# Side-chain substitutions in a minibinder for a YhdB-like protein

The starting design is a 94-residue helical minibinder directed at a YhdB-like protein from Halolactibacillus.

Target: MDSYVLCAMYLFEQNQDGLFILMLRTKDDVLKKRIHQFLDTDKHHPSVIDMSQAFYFCELIDYISFAYRKQVHPPMSEQYEHQ

Starting design: GMSEEEFERLKKQLMKKYGISEEKLEGWESVESVEDLSKILRINLVLYFLLKQNPNASEEKKEYYRRITKEILEKLKKKDPEEAEMYEIIVNRL

Backbone model:
Amino acid sequence: MDSYVLCAMYLFEQNQDGLFILMLRTKDDVLKKRIHQFLDTDKHHPSVIDMSQAFYFCELIDYISFAYRKQVHPPMSEQYEHQ
Amino acid sequence: GMSEEEFERLKKQLMKKYGISEEKLEGWESVESVEDLSKILRINLVLYFLLKQNPNASEEKKEYYRRITKEILEKLKKKDPEEAEMYEIIVNRL
């Protein structure tokens, strides 16, 4: 299954173990970093979600939306001029 | 759980993060910019995510943000379906 789709699924299922495994396996360094940042946010605030988690949730969603679009709909400028 | 005051504070901080005024956020139906609609959708997705994590949060409020997120997505899809594609995957799981 596509890494960005898996990330979205794990994020909304609140599956931290899935996110952690995906972080370890992905070759996309930006995805890896953003999952790491998100997973680190709630370790010190067990009863209240702080702005750090909301911020990195946004950063992760922003990235996977961008990366998914680029992967599925690549710009023509990144292809050979002929073909 | 998260208090009403904390929820409103986080909402304002998200608005500041994306440069989205309260007028645009609440009046999203008149927003035509793909960039602004995408930002508004992200703000509402995060707010829904925060409410969903709180079992004591109002079910009426959860349903409001669930519905609004779907409506904003439908407007974004009409303007830029490629931009909306990942958000549609996310929203279909709400």

All structures and outcomes here are computed predictions, and none has been measured.

Binder helix 1 lies along target M51, F55, C58 and E59, and helix 3 crosses target F57, C58, I61 and D62. Helix 5 covers a largely nonpolar patch including target V5, A8, F12 and Y68, while acidic residues near its start meet target R69 and H73. Every substitution is in the binder, and each design is made from the running best and compared with it.

Design 1. K17R changes a helix 1 lysine that lies against target F55 and pairs with E59. E82Q neutralizes a helix 5 glutamate that pairs with target R69 and touches H73. The ranking is essentially unchanged. Arginine reproduces the lysine's contacts, while glutamine stays beside both partners without the salt bridge, suggesting that this bridge is dispensable. The starting design remains the running best.

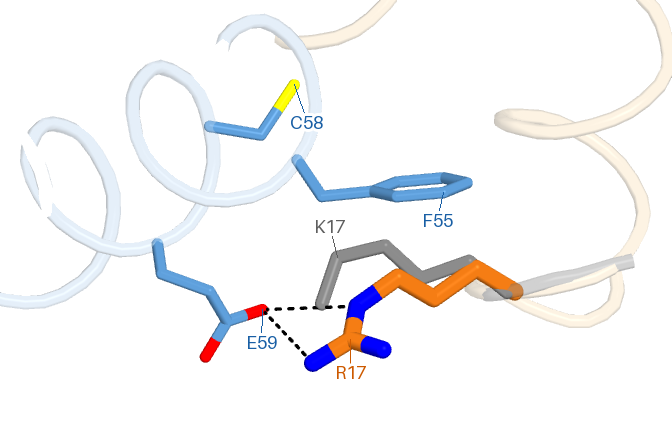
K17R near target F55, C58 and E59, with the old side chain gray, the new one orange and target residues blue. Each close-up shows one of several predicted models, with close polar atoms joined by dashes; the text counts only contacts that most of the models share.

Design 2. Q13G removes a helix 1 side chain resting on target M51, and K24E reverses a charge in helix 2, away from the interface. The design ranks better, and both are carried forward. Glycine only grazes the target, but neighboring binder L14 gains target A54 and F55. Removing bulk may let the helix settle closer, although K24E could contribute indirectly.

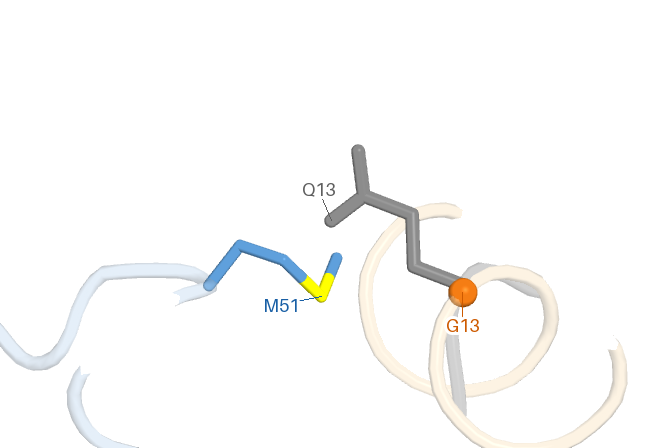
Q13G beside target M51.

Design 3. In helix 3, R42L replaces an arginine that touches target I61 and pairs with D62, and V46G removes a valine lying on target F57 and C58. The modelled interface improves, making this the running best. Leucine loses the salt bridge but contacts target C58, I61 and D62, while glycine makes little contact. Binder L10 gains target A54 and F55, and binder F49 shifts to target F38. Closer nonpolar packing plausibly outweighs the lost charge pair, but neither substitution can be credited alone.

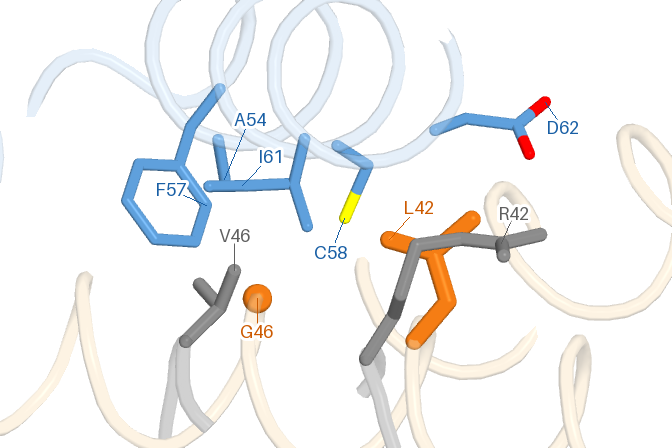
R42L and V46G with target A54, F57, C58, I61 and D62.

Design 4. I43V shortens a helix 3 residue with no lasting target contact. M86F replaces a helix 5 methionine nestled among target Y4, V5, I64, S65 and Y68. The design ranks level with the running best and is set aside. Phenylalanine meets the same neighbors, so this site appears to accept a nonpolar ring.

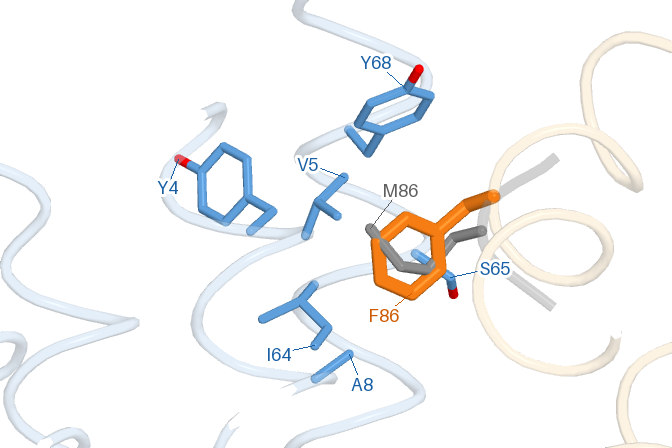
M86F among target Y4, V5, A8, I64, S65 and Y68.

Design 5. E6R reverses a helix 1 charge beside target M51, and K52R changes a helix 3 lysine that just brushes target F12. No clear difference results, and neither is kept. Binder R6 loses contact, while R52 lies against target F12 and hydrogen-bonds to its backbone. These changes may be minor or may cancel.

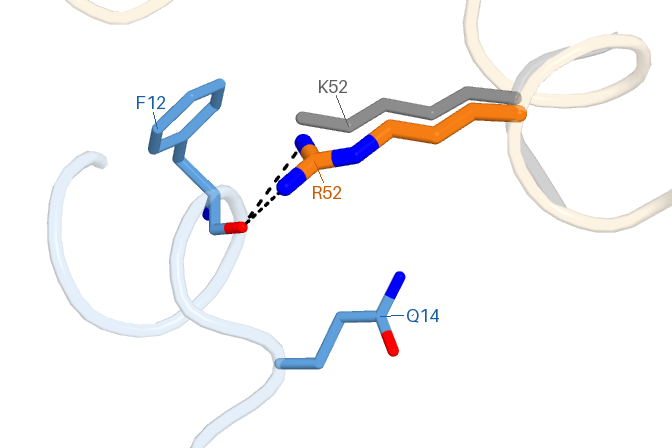
K52R near target F12 and Q14.

Design 6. M2I alters a loop residue touching target I49 and M51, and I90Q replaces a helix 5 isoleucine seated against target F12 and I61. The modelled interface deteriorates sharply. Binder I2 has no persistent contact, and Q90 touches target A8 and I61 but loses F12. Burying an amide among nonpolar groups is probably costly, though the loss at position 2 may also matter.

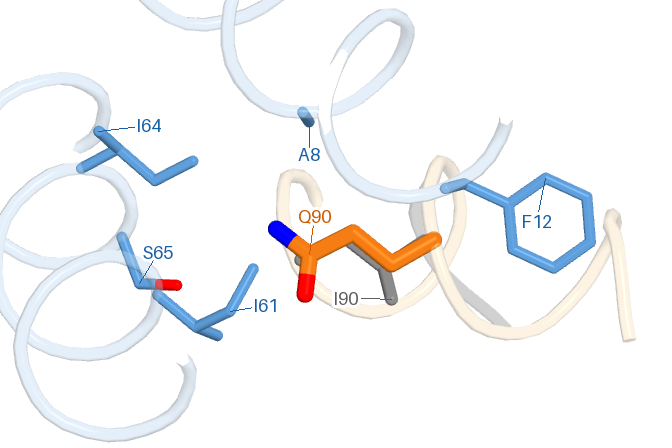
I90Q with target A8, F12, I61, I64 and S65.

Design 7. L42K puts a positive charge where leucine meets target C58, I61 and D62. M86E puts a negative one in the site bounded by target Y4, V5, I64, S65 and Y68. The design ranks far worse. No reliable binding arrangement is predicted, so new contacts cannot be read. Stripping water from either charged group could be responsible.

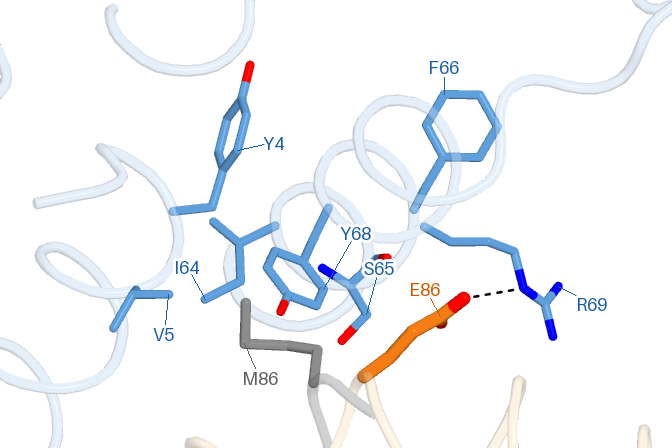
M86E with target Y4, V5, I64, S65, Y68 and R69.

Design 8. L14I moves the branch point of a helix 1 side chain lying on target F55 and C58. Y87E replaces a helix 5 ring that covers target I61 and S65. The ranking falls steeply. Isoleucine only skims the target, and glutamate hydrogen-bonds to target S65 but leaves I61. Both give up nonpolar contact, which the hydrogen bond apparently cannot replace.

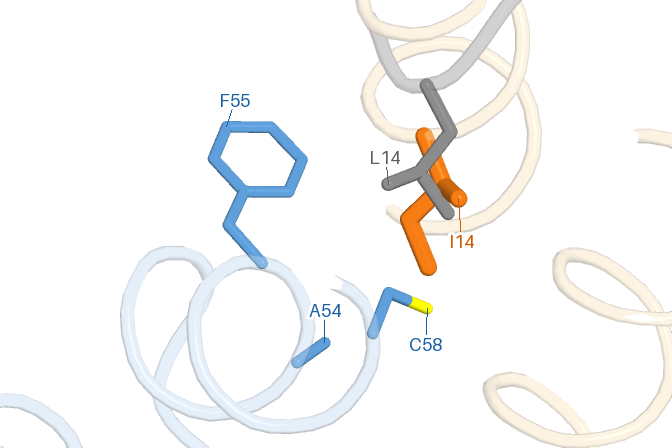
L14I beside target A54, F55 and C58.

Design 9. D80S removes a loop aspartate paired with target R69. E85Y replaces a helix 5 glutamate that touches target Y68 and hydrogen-bonds to H73. This design ranks worse. Serine makes no lasting contact, tyrosine keeps only target Y68, and binder E82 also loses its bridge to R69. Thinning the acidic cluster probably costs more than losing a single bridge.

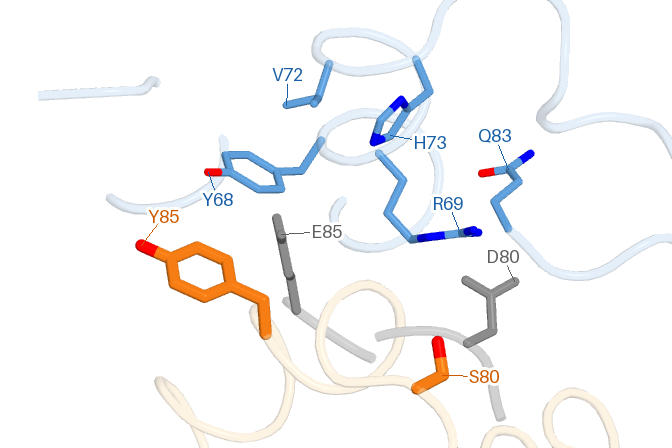
E85Y and D80S near target Y68, R69, V72 and H73.

Design 10. L10I reshapes a helix 1 residue touching target M51, A54 and F55, and E82Q again neutralizes a partner of target R69. The ranking holds steady, and the running best stands. Binder I10 meets target D50 and M51, while Q82 retains only H73. Neither leucine's broader reach nor the glutamate's charge appears essential.

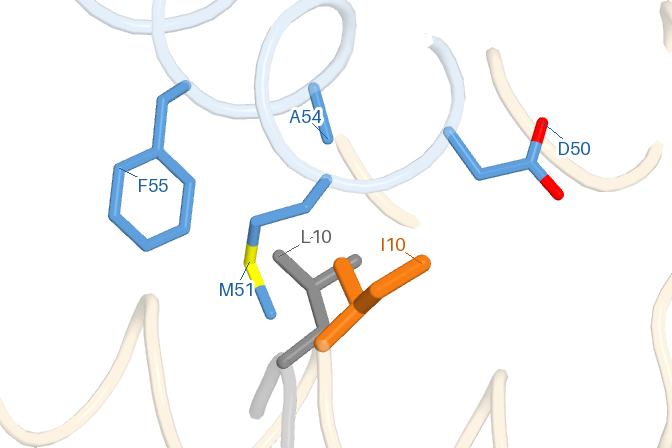
L10I with target D50, M51, A54 and F55.

Design 11. L42I changes the branching of the leucine against target C58, I61 and D62, and E82R reverses the charge facing target R69. The modelled interface deteriorates. Isoleucine loses target I61, and arginine keeps only H73. Since position 82 has tolerated losing its bridge, the poorer fit at 42 is a reasonable suspect, though charge repulsion may contribute.

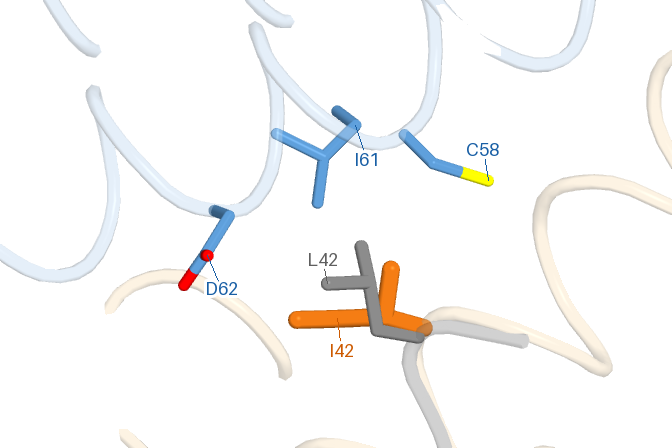
L42I against target C58, I61 and D62.

Design 12. L42Q makes the side chain beside target C58 and I61 polar, while M86Y brings a phenol to methionine's site between target Y4 and Y68. The result ranks much worse. Glutamine hydrogen-bonds to target D62 but gives up leucine's packing. Tyrosine keeps methionine's neighbors and bonds to the backbone of target Y4. Because phenylalanine was tolerated at 86, the lost packing at 42 seems the likelier cause, although burying the hydroxyl could also be costly.

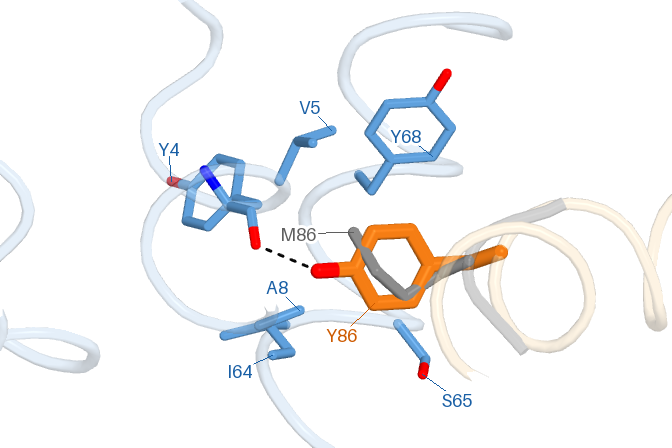
M86Y among target Y4, V5, A8, I64, S65 and Y68.

Design 13. E82L and E85Y replace the glutamates that respectively pair with target R69 and hydrogen-bond to H73. Against the running best, the design ranks worse. Leucine touches target Y68, R69 and H73, and tyrosine only Y68, with both polar links gone. E85Y is shared with design 9, which suggests, without proving, that glutamate matters at 85.

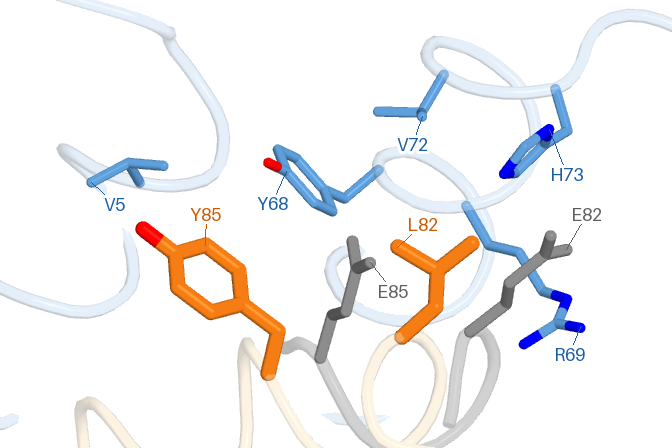
E82L and E85Y with target Y68, R69, V72 and H73.

Design 14. L45I alters a helix 3 residue that grazes target F57, and E82K places a positive charge opposite target R69. The modelled interface is about as good as before, and neither is retained. Isoleucine rests more fully on target F57, and lysine touches only H73. Position 82 seems to tolerate even charge reversal, which strengthens the suspicion of L42I in design 11.

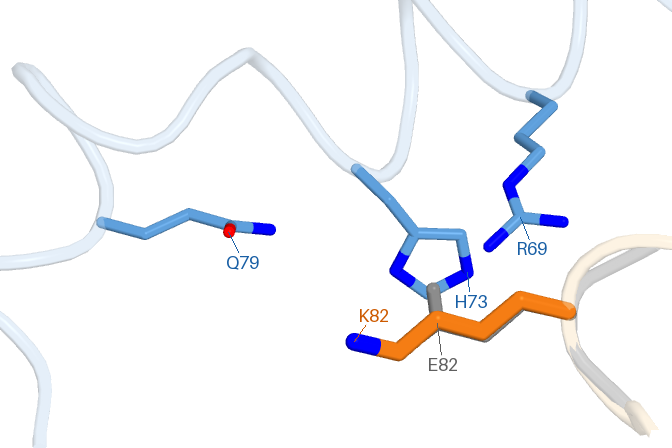
E82K near target R69, H73 and Q79.

Design 15. L50I changes a helix 3 contact with target I49, and I90H introduces an imidazole where isoleucine meets target F12 and I61. The design ranks far worse. The prediction settles on no dependable complex, leaving no contacts to interpret. A poorly tolerated polar group at 90 would agree with design 6, though L50I is not tested alone.

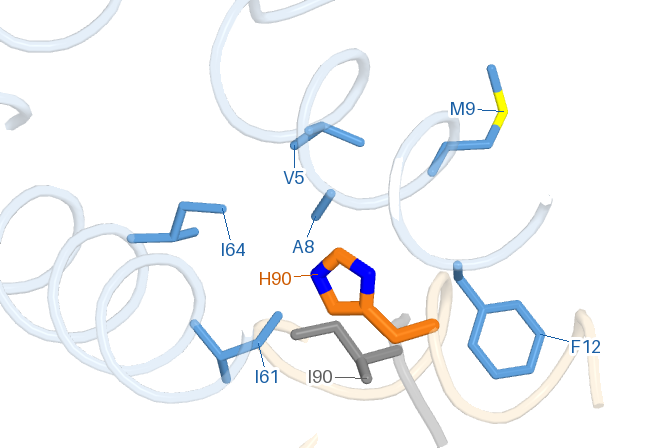
I90H with target V5, A8, M9, F12, I61 and I64.

Design 16. E85K reverses the charge beside target Y68 and H73, and I90N puts a short amide in place of the isoleucine on target F12 and I61. A severe deterioration of the modelled interface follows. Asparagine scarcely reaches its neighbors, lysine loses target H73, and binder D80 and E82 lose their bridges to target R69. Both the nonpolar packing and the acidic cluster appear compromised.

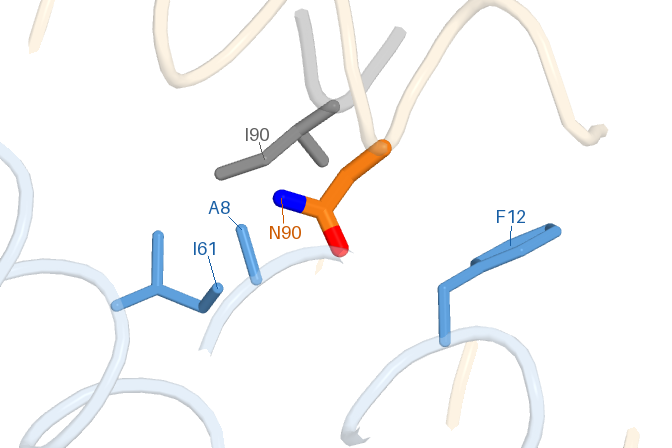
I90N near target A8, F12 and I61.

Design 17. Y18F removes the hydroxyl from a helix 1 ring touching target C58, and Y87H shrinks the ring over target I61 and S65. This pair ranks far worse. Phenylalanine keeps its contact, whereas histidine loses target I61 and only brushes S65. As in design 8, uncovering I61 is a plausible cause.

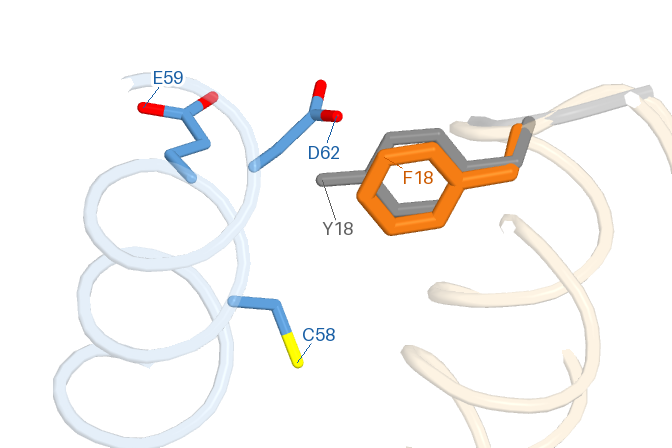
Y18F beside target C58, E59 and D62.

Design 18. L10V shortens the side chain touching target M51, A54 and F55. R93I replaces an arginine near the end of helix 5 that lies on target M9. The design ranks better, and both are kept. Valine retains only target M51, while isoleucine spreads across target A8, M9 and F12. Extending the nonpolar face of helix 5 is the likelier explanation, although the substitutions are not tested separately.

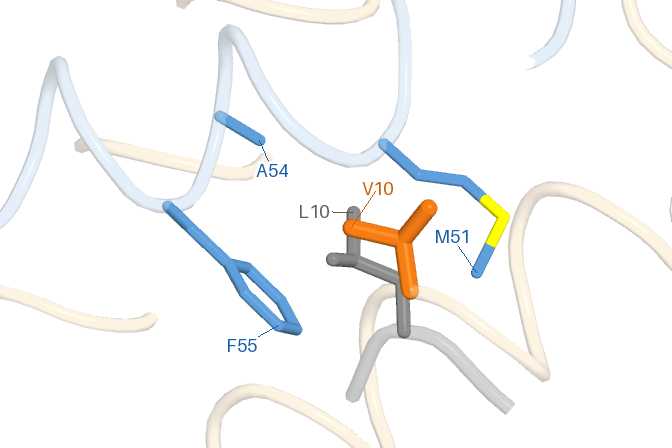
L10V with target M51, A54 and F55.

Design 18 is the best overall. It carries L10V, Q13G, K24E, R42L, V46G and R93I, ranks far better than the starting design, and has a confidently predicted interface.

Final design: GMSEEEFERVKKGLMKKYGISEEELEGWESVESVEDLSKILLINLGLYFLLKQNPNASEEKKEYYRRITKEILEKLKKKDPEEAEMYEIIVNIL

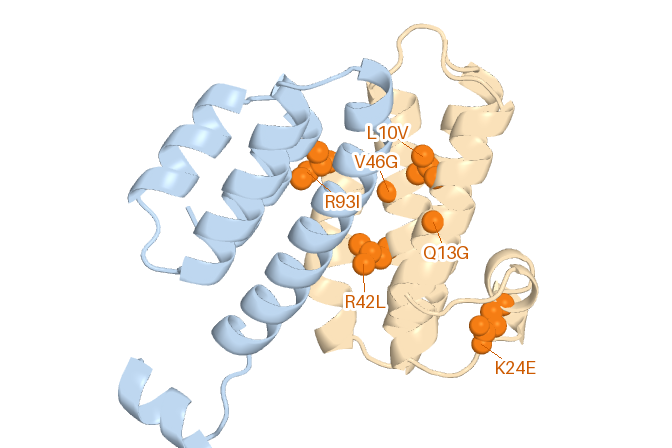
The final complex, with the target pale blue, the binder pale orange and side chains that differ from the start as orange spheres.

For this target, the predictions favor close nonpolar packing bordered by acidic residues, though paired substitutions leave individual contributions uncertain. On helix 5, they favor methionine or phenylalanine at 86 between target Y4 and Y68, tyrosine at 87 over target I61, and isoleucines at 90 and 93 against target A8 and F12. Binder L42 suits target C58 and I61, and binder L14 suits target F55 and C58. Glycines at 13 and 46 accompany gains, perhaps by making room.

At the edge, the favored arrangement keeps binder D80 facing target R69 and binder E85 facing target H73, while positions 10 and 82 are more forgiving. The predictions disfavor polar replacements at 42, 86 and 90, smaller polar residues at 87, and isoleucine in place of leucine at 14 or 42. Above all, they argue against trading a well-fitted nonpolar contact for an extra hydrogen bond.